# Tuning a minibinder against the kinase RsbW

The target is the serine-protein kinase RsbW from Stappiaceae, or possibly one domain of it. The binding site spans several helices and a stretch near the C-terminus, mixing hydrophobic side chains with charges of both signs.

Target sequence: MVDLETVTVRNDLEDLPAVYTVLERFCTGAGLSDAVRRTLCLVVEELFANTVAYGYPDGGKDQIAVTAALGPTHVKLVLSDRARPFDNSGMPSGPPEADTVEDMGIGGLGLYLVHQLADDVATQRIGNVNHTTVLVPRAKD

Starting minibinder, 71 residues: PEEEVRRYAKRVLKKYIEKEGLEGEKEELLRKFDESWEFMAKVPVKIYESYEDEEAKEEKLGIVFLRILRH

Predicted starting complex, target first:
């Protein structure tokens, strides 16, 4: 049984498929439903895209770590990066602005949707590393 | 209550499957909706709290659901 996985990739959207692959493996090994897998992938996609878009305003190259840990009622996702200080847990400005599904690019759902799908979202900066933690329910109570 | 919200959300999804030209994926998207509903049930409420115009509410709900379910 798989109860913890970590993947480290570049701060580059082209690396997202590698993150999805690890999350899919985690979900298969943990016996998690496809609905939970889909939620985890979307949450990570939004957080990752936000960090890539806003975390490196000077264009620096770096690595981002994504950890998934299996809990009794939730999957705990942690995104860890050395981006500038910013708050991925902050209140979103509102629902997405896109007019069609195809116009909604990677990260187009924004942090708004992360907050709707998760039971908790929090960012903590320790040293020069941002840790954004998201608790995704394994089942609806 | 929740079942009424679910039926409404499903109607919006069906409307936007057609609007976005996704009829070939309709059965799969509706199956994914049923599988994922428990995780998405708060979305319609939050969309309605964020918009005043009924057409805007349905548009955003349809787009958000299709984004979620096509993942």
């Amino acid at each position: 049984m798989v109860d913890l996985e970590t993947v480290t990739v570049r701060n580059d959207l082209e690396d997202l498929p590698a993150v999805y692959t690890v999350l899919e493996r985690f979900c298969t090994g943990a016996g998690l439903s496809d609905a939970v897998r889909r939620t985890l992938c979307l949450v990570v996609e939004e957080l990752f895209a936000n960090t890539v878009a806003y975390g490196y305003p000077d264009g620096g190259k770096d690595q981002i770590a994504v950890t998934a840990a299996l809990g009794p009622t939730h999957v705990k996702l942690v995104l860890s990066d050395r981006a500038r200080p910013f708050d991925n847990s902050g209140m979103p400005s509102g629902p997405p602005e896109a007019d069609t599904v195809e116009d909604m690019g990677i990260g187009g759902l924004g942090l708004y949707l992360v907050h709707q799908l998760a039971d908790d979202v929090a960012t903590q900066r320790i040293g020069n590393v941002n840790h954004t933690t998201v608790l995704v329910p394994r089942a609806k109570d | 209550p929740e079942e009424e919200v679910r039926r409404y959300a499903k109607r919006v999804l069906k409307k936007y499957i057609e609007k976005e030209g996704l009829e070939g994926e309709k059965e799969e998207l509706l199956r994914k909706f049923d599988e994922s509903w428990e995780f998405m049930a708060k979305v319609p409420v939050k969309i309605y709290e964020s918009y005043e115009d009924e057409e805007a509410k349905e548009e955003k709900l349809g787009i958000v659901f299709l984004r979620i379910l096509r993942h």

All structures and binding effects here are computed predictions, not laboratory measurements. Each mutant is built on, and compared with, the current lead, the best design so far. Mutations always refer to the binder, and because they come in pairs, individual contributions can only be inferred.

## 1. F39R and K60M

Binder Phe39, in helix 2, rests on target Ala35, Val36, Arg138 and Ala139. Binder Lys60, in helix 3, hydrogen-bonds to the backbone of target Glu97 and Ala98. Is binding lost with F39R and K60M?

Result: No, predicted binding improves, and this becomes the current lead. The arginine hydrogen-bonds to the backbone of target Pro137 and Arg138, which a phenyl ring cannot do, and the methionine lies against target Val101. Either could explain the gain.

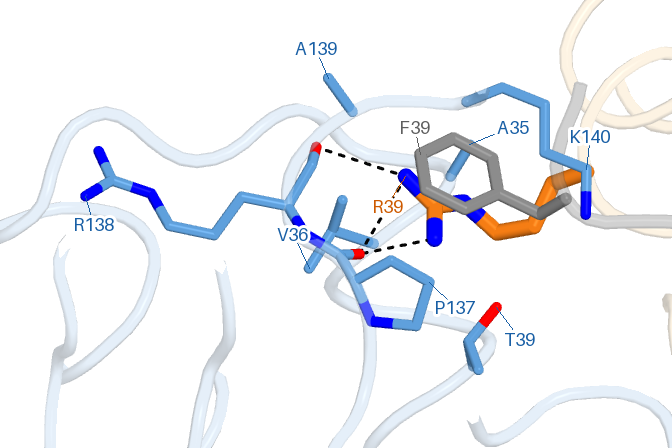
F39R, old side chain gray and new orange, with target residues including Ala35, Pro137 and Arg138 in blue. In every panel, a dashed line is a polar contact in that particular model; some don't hold up in repeat predictions, and the text doesn't count them.

## 2. S36E and M40F

On binder helix 2, Ser36 hydrogen-bonds to target Arg38, and Met40 grazes target Leu117. If we make S36E and M40F, do we lose affinity?

Result: Yes, computed affinity falls, so neither is kept. The glutamate meets target Ala35 and forms a salt bridge with Arg38, while the phenylalanine gains little. Binder Glu35 loses its own bridge to that arginine and binder Lys32 sits closer to it, possibly offsetting the new attraction.

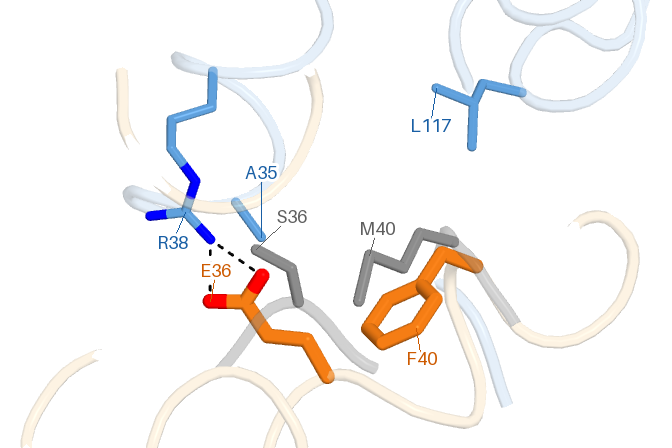
S36E and M40F with target Ala35, Arg38 and Leu117.

## 3. M60A and R67E

On binder helix 3, Met60 touches target Val101, while Arg67 pairs with target Glu46 and leans on Leu109 and Leu113. Would the M60A, R67E mutant outcompete the current lead?

Result: No, it is predicted to lose badly, with no reliable binding position. An acid facing target Glu46 probably turns attraction into repulsion, and alanine offers less packing surface.

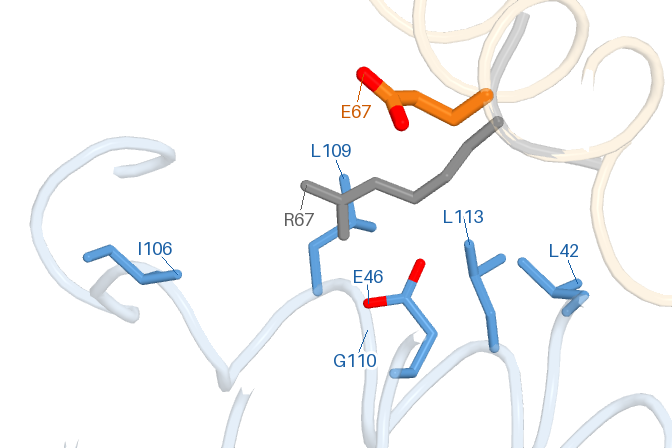
R67E laid onto the earlier design's pose, near target Glu46, Leu109 and Leu113.

## 4. K32N and H71N

Binder Lys32, in helix 2, lies against target Arg38. The binder's last residue, His71, contacts target Tyr20, Arg38, Cys41 and Leu42 and hydrogen-bonds to Arg37 and Glu45. Is binding lost with K32N and H71N?

Result: No, modelled binding strengthens, and both carry forward. Binder Asn32 hydrogen-bonds to target Arg38, while binder Asn71 only skims the surface. Replacing a positive charge beside an arginine with a neutral partner may outweigh the lost histidine contacts.

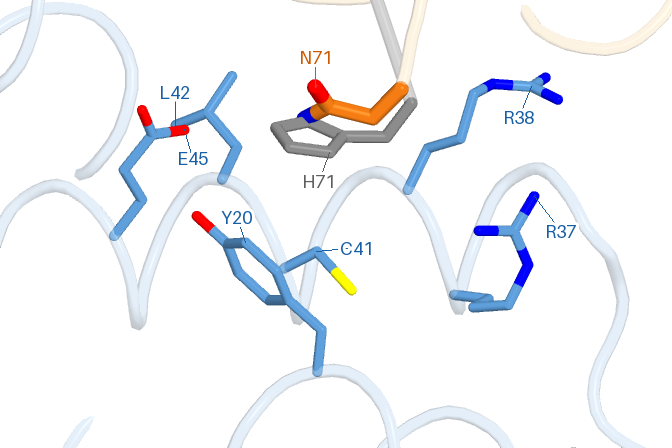
H71N with target Tyr20, Arg38, Cys41 and Glu45.

## 5. Y51V and R67Q

Binder Tyr51, in a loop, has no consistent target contact. Binder Arg67 now bridges to target Glu45 and Glu46 and touches Leu42 and Leu113. If we make Y51V and R67Q, do we lose affinity?

Result: Yes, predicted affinity falls sharply, and the binder's placement is uncertain. Neutral glutamine cannot form those salt bridges, which is the likelier cause.

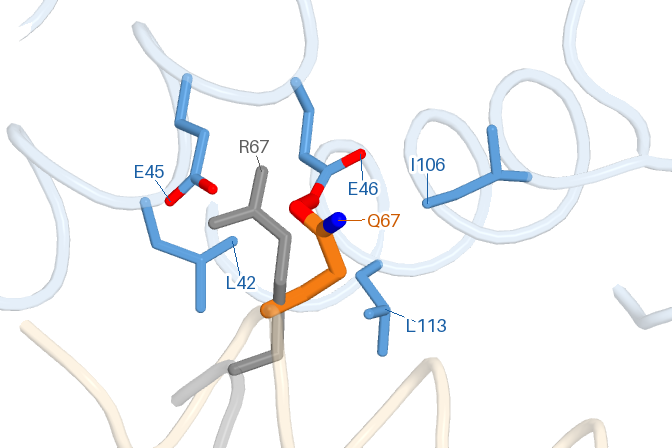
R67Q with target Glu45, Glu46 and Leu113.

## 6. S36D and E38G

Binder Ser36 hydrogen-bonds to target Arg38, and binder Glu38, also in helix 2, rests against target Lys140. Would the S36D, E38G mutant outcompete the current lead?

Result: Yes, by a large predicted margin, and it takes over as lead. The aspartate touches target Ala35, and both it and binder Glu35 form salt bridges with target Arg38. The glycine hardly reaches target Lys140. Being shorter than the glutamate of mutant 2, aspartate may let neighbouring acids share the arginine, though E38G could also contribute.

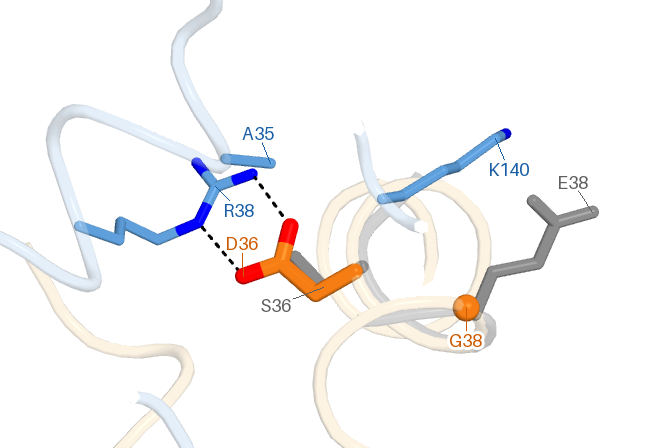
S36D and E38G with target Ala35, Arg38 and Lys140.

## 7. K42R and N71E

Binder Lys42, in helix 2, lies on target Gln116 and hydrogen-bonds to its backbone. Binder Asn71 has a backbone hydrogen bond with target Arg37. Is binding lost with K42R and N71E?

Result: No, predicted binding is roughly preserved, and the current lead stays. The glutamate pairs with target Arg37 and Arg38, while the new arginine touches target Gln116 without the hydrogen bond. Gain and loss may cancel.

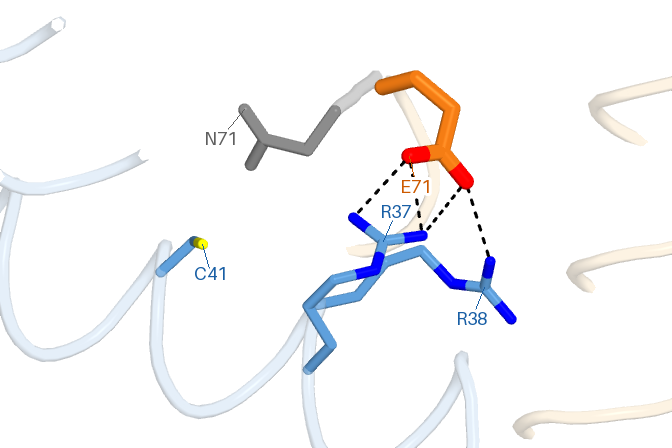
N71E with target Arg37, Arg38 and Cys41.

## 8. R39S and S50V

Binder Arg39 covers target Ala35 and Val36 and hydrogen-bonds to the backbone from Pro137 to Ala139. Binder Ser50, late in helix 2, makes no lasting contact. If we make R39S and S50V, do we lose affinity?

Result: Yes, computed affinity drops steeply. Binder Ser39 merely brushes target Leu117, and the valine finds no partner. Serine is probably too short to supply either the packing or the hydrogen bonds.

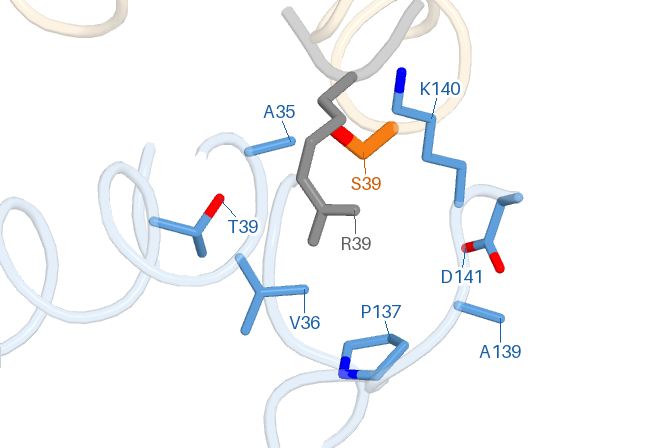
R39S with target Ala35, Val36, Pro137 and Ala139.

## 9. E35R and I63F

Binder Glu35, in helix 2, pairs with target Arg38 but sits near the like-charged Asp34. Binder Ile63, in helix 3, grazes target Leu109. Would the E35R, I63F mutant outcompete the current lead?

Result: No, it is expected to lose heavily, and no dependable complex emerges. The new arginine may repel target Arg38, or the phenyl ring may crowd the interface.

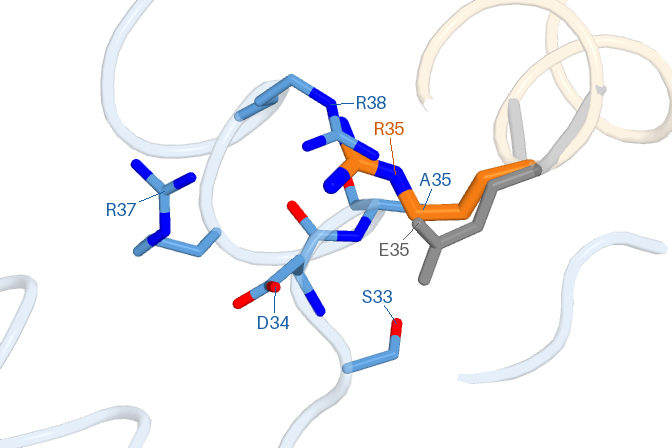
E35R laid onto the earlier design's pose, near target Asp34, Arg37 and Arg38.

## 10. E35R and K46A

Binder Glu35 bridges to target Arg38, while binder Lys46, farther along helix 2, lightly touches target Tyr112. Is binding lost with E35R and K46A?

Result: Yes, modelled binding declines severely, again without a settled position. Two failures sharing E35R suggest that positive charge is unwelcome there, although neither isolates it.

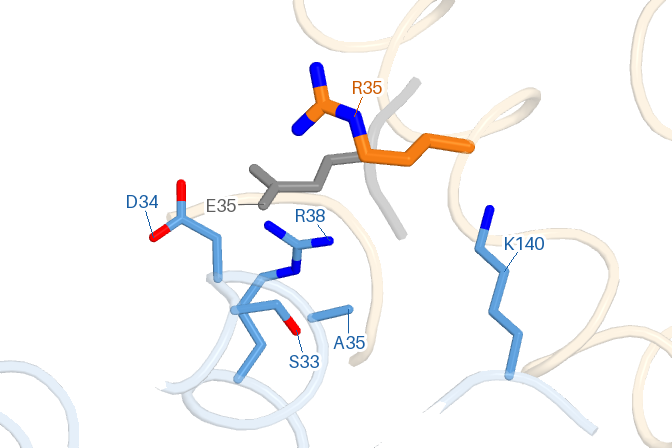
E35R with target Asp34, Ala35 and Arg38.

## 11. E35I and N71F

Binder Glu35 and Asn71 engage target Arg38 and Arg37, respectively. If we make both hydrophobic with E35I and N71F, do we lose affinity?

Result: No, predicted affinity is about the same, and the current lead stands. Isoleucine gives up the salt bridge, while phenylalanine settles against target Tyr20, Arg38, Cys41, Leu42 and Glu45. That packing, with a new bridge from binder Arg70 to target Glu45, may compensate.

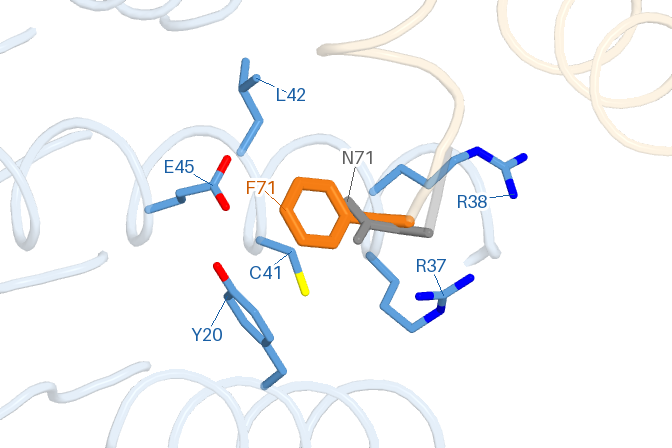
N71F with target Tyr20, Cys41, Leu42 and Glu45.

## 12. D36W and N71Y

Binder Asp36 touches target Ala35 and pairs with Arg38, and binder Asn71 has its backbone bond with target Arg37. Would the D36W, N71Y mutant outcompete the current lead?

Result: No, it is predicted to fall far behind and cannot be placed reliably. Since binder position 71 has accepted other rings, suspicion falls on tryptophan, which adds bulk and removes a charge.

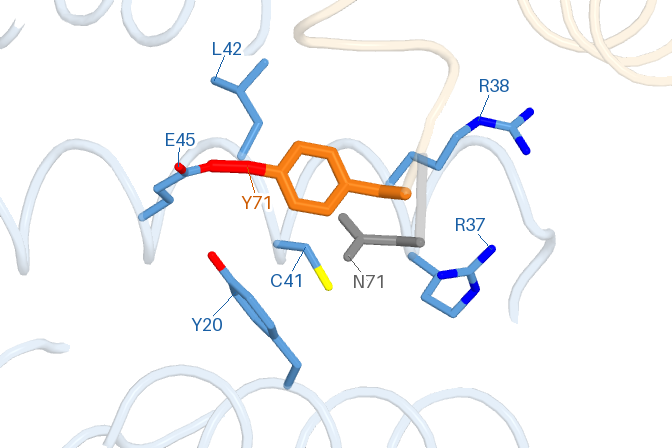
N71Y with target Tyr20, Arg37, Cys41 and Leu42.

## 13. D36F and K42W

Binder Asp36 holds target Arg38, and binder Lys42 bonds to the backbone of target Gln116. Is binding lost with D36F and K42W?

Result: Yes, computed binding is much weaker, with no trustworthy arrangement. The likely problem is that large aromatic groups displace polar links along helix 2.

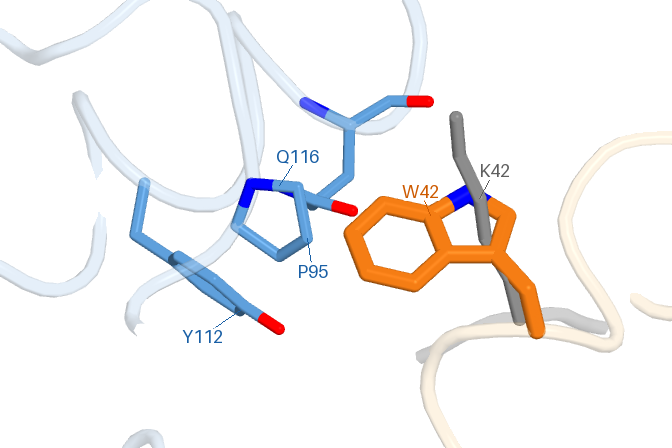
K42W laid onto the earlier design's pose, near target Pro95, Tyr112 and Gln116.

## 14. R39D and L69V

Binder Arg39 reaches the target backbone from Pro137 to Ala139, whereas binder Leu69, in helix 3, just skims target Arg38. If we make R39D and L69V, do we lose affinity?

Result: Yes, predicted affinity plunges, leaving the bound structure uncertain. Aspartate is short and cannot donate hydrogen bonds to backbone carbonyls, making it the stronger suspect.

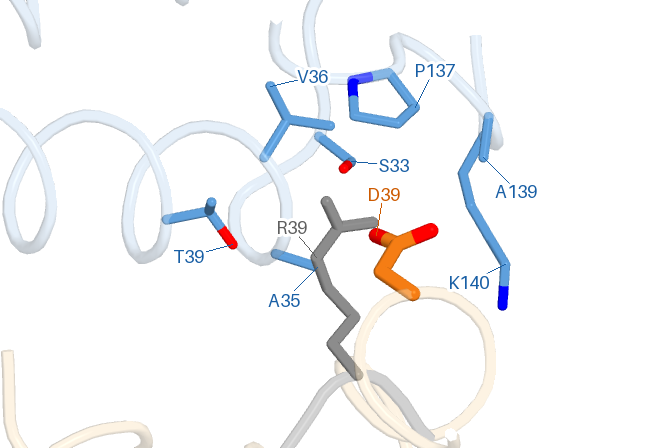
R39D with target Ala35, Val36, Pro137 and Ala139.

## 15. M40L and K46E

Binder Met40 and Lys46 make only glancing contact with target Leu117 and Tyr112, respectively. Would the M40L, K46E mutant outcompete the current lead?

Result: No, it loses by a wide computed margin. The leucine stays marginal, while the glutamate gains packing against target Pro95 and Tyr112 and a hydrogen bond to the latter. These contacts do not explain the loss.

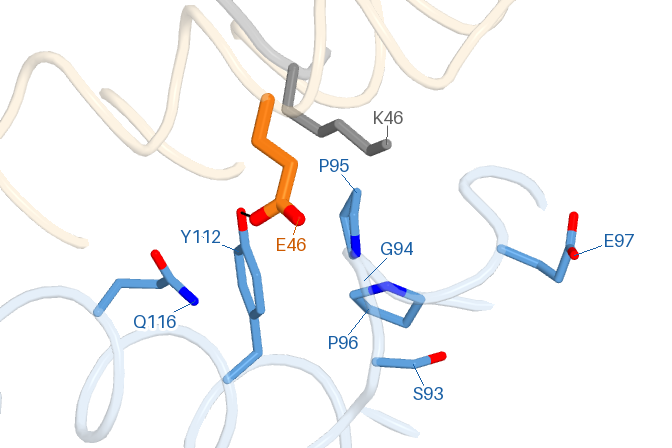
K46E with target Pro95, Glu97 and Tyr112.

## 16. V64I and N71D

Binder Val64, in helix 3, brushes target Leu109 and Leu113, and binder Asn71 bonds with target Arg37. Is binding lost with V64I and N71D?

Result: No, modelled binding holds about level, and neither is adopted. Isoleucine sits more fully on both leucines, and aspartate pairs with target Arg37 and Arg38. As in mutant 7, salt bridges at the chain's end may barely repay the cost of shedding water.

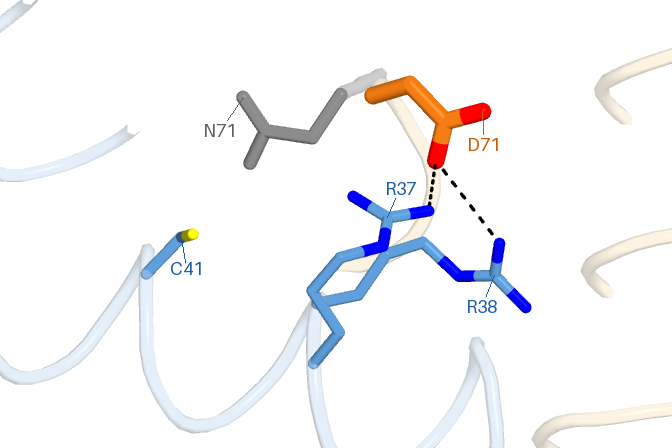
N71D with target Arg37, Arg38 and Cys41.

## 17. R39M and N71H

Binder Arg39 spans target Ala35, Val36 and the backbone around Arg138, while binder Asn71 meets target Arg37. If we make R39M and N71H, do we lose affinity?

Result: No, predicted affinity is roughly kept, so the current lead remains. Methionine loses the hydrogen bonds but covers target Ala35, Val36 and Thr39. Histidine regains its packing around target Cys41 and its bond to Glu45. A long side chain may suffice at binder position 39, or histidine may mask a loss.

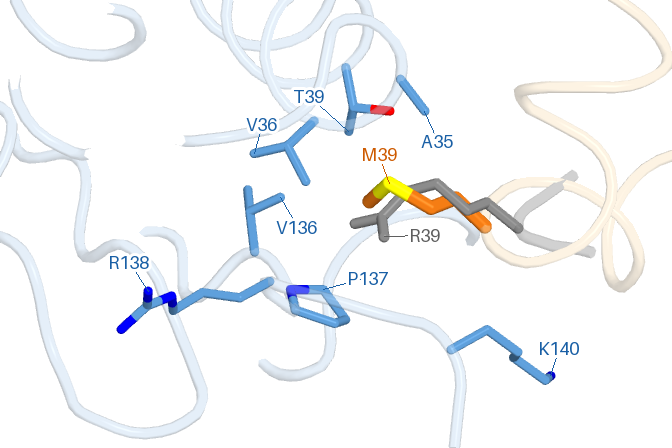
R39M with target Ala35, Val36 and Thr39.

## 18. Y51N and R67N

Binder Tyr51 has no regular partner, while binder Arg67 pairs with target Glu46 and rests on Leu113. Would the Y51N, R67N mutant outcompete the current lead?

Result: No, it is expected to bind far more weakly. Binder Asn67 still touches target Leu113 but loses the salt bridge, and binder Asn71 loses its bond with target Arg37. The missing positive charge is again a plausible cause.

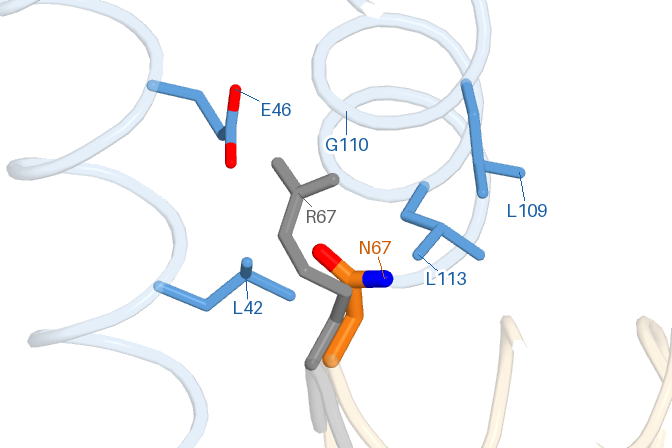
R67N with target Glu46, Leu109 and Leu113.

## 19. R11E and N71L

Binder Arg11, in helix 1, makes no stable target contact, and binder Asn71 has only its backbone bond with target Arg37. Is binding lost with R11E and N71L?

Result: No, predicted binding improves, and both are kept. Leucine retains that bond and nestles against target Tyr20, Cys41 and Leu42. This hydrophobic fit is the likelier explanation, though binder Glu11, which has no consistent contact either, could act through overall charge or folding.

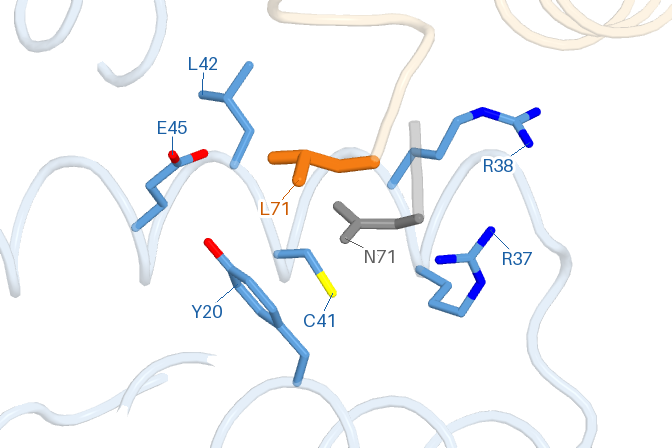
N71L with target Tyr20, Arg37, Cys41 and Leu42.

## What this target wants from a binder

Mutant 19 is the best overall, with far better predicted binding than the start. It carries R11E, K32N, S36D, E38G, F39R, K60M and H71L.

Final sequence: PEEEVRRYAKEVLKKYIEKEGLEGEKEELLRNFDEDWGRMAKVPVKIYESYEDEEAKEEMLGIVFLRILRL

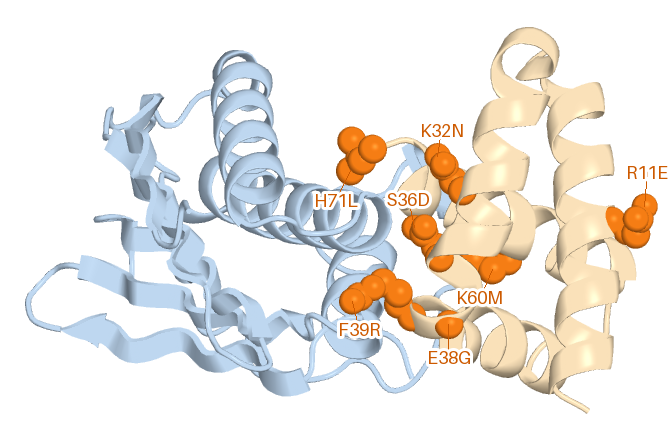
The final complex, target pale blue and binder pale orange, with side chains that differ from the start as orange spheres.

On binder helix 2, the predictions favor surrounding target Arg38 with Asn32, Glu35 and Asp36. Binder position 39 does best with a long side chain over target Ala35 and Val36, and arginine adds hydrogen bonds to the target's C-terminal backbone. Binder Lys42 and Val43 hold target Gln116.

On helix 3, they favor keeping binder Arg67 opposite target Glu46, with hydrophobic binder Met60, Val64 and Ile68 covering target Val101, Leu109, Leu113 and Leu42. Binder position 71 tolerates varied chemistry, with leucine against target Tyr20, Cys41 and Leu42 in the best design.

With the caution that every mutation had a partner, the predictions argue against arginine at binder position 35, aromatic rings at 36, short polar residues at 39, and replacing Arg67. Binder Lys46 also seems worth keeping, since both mutants that change it fare much worse despite its slight contact.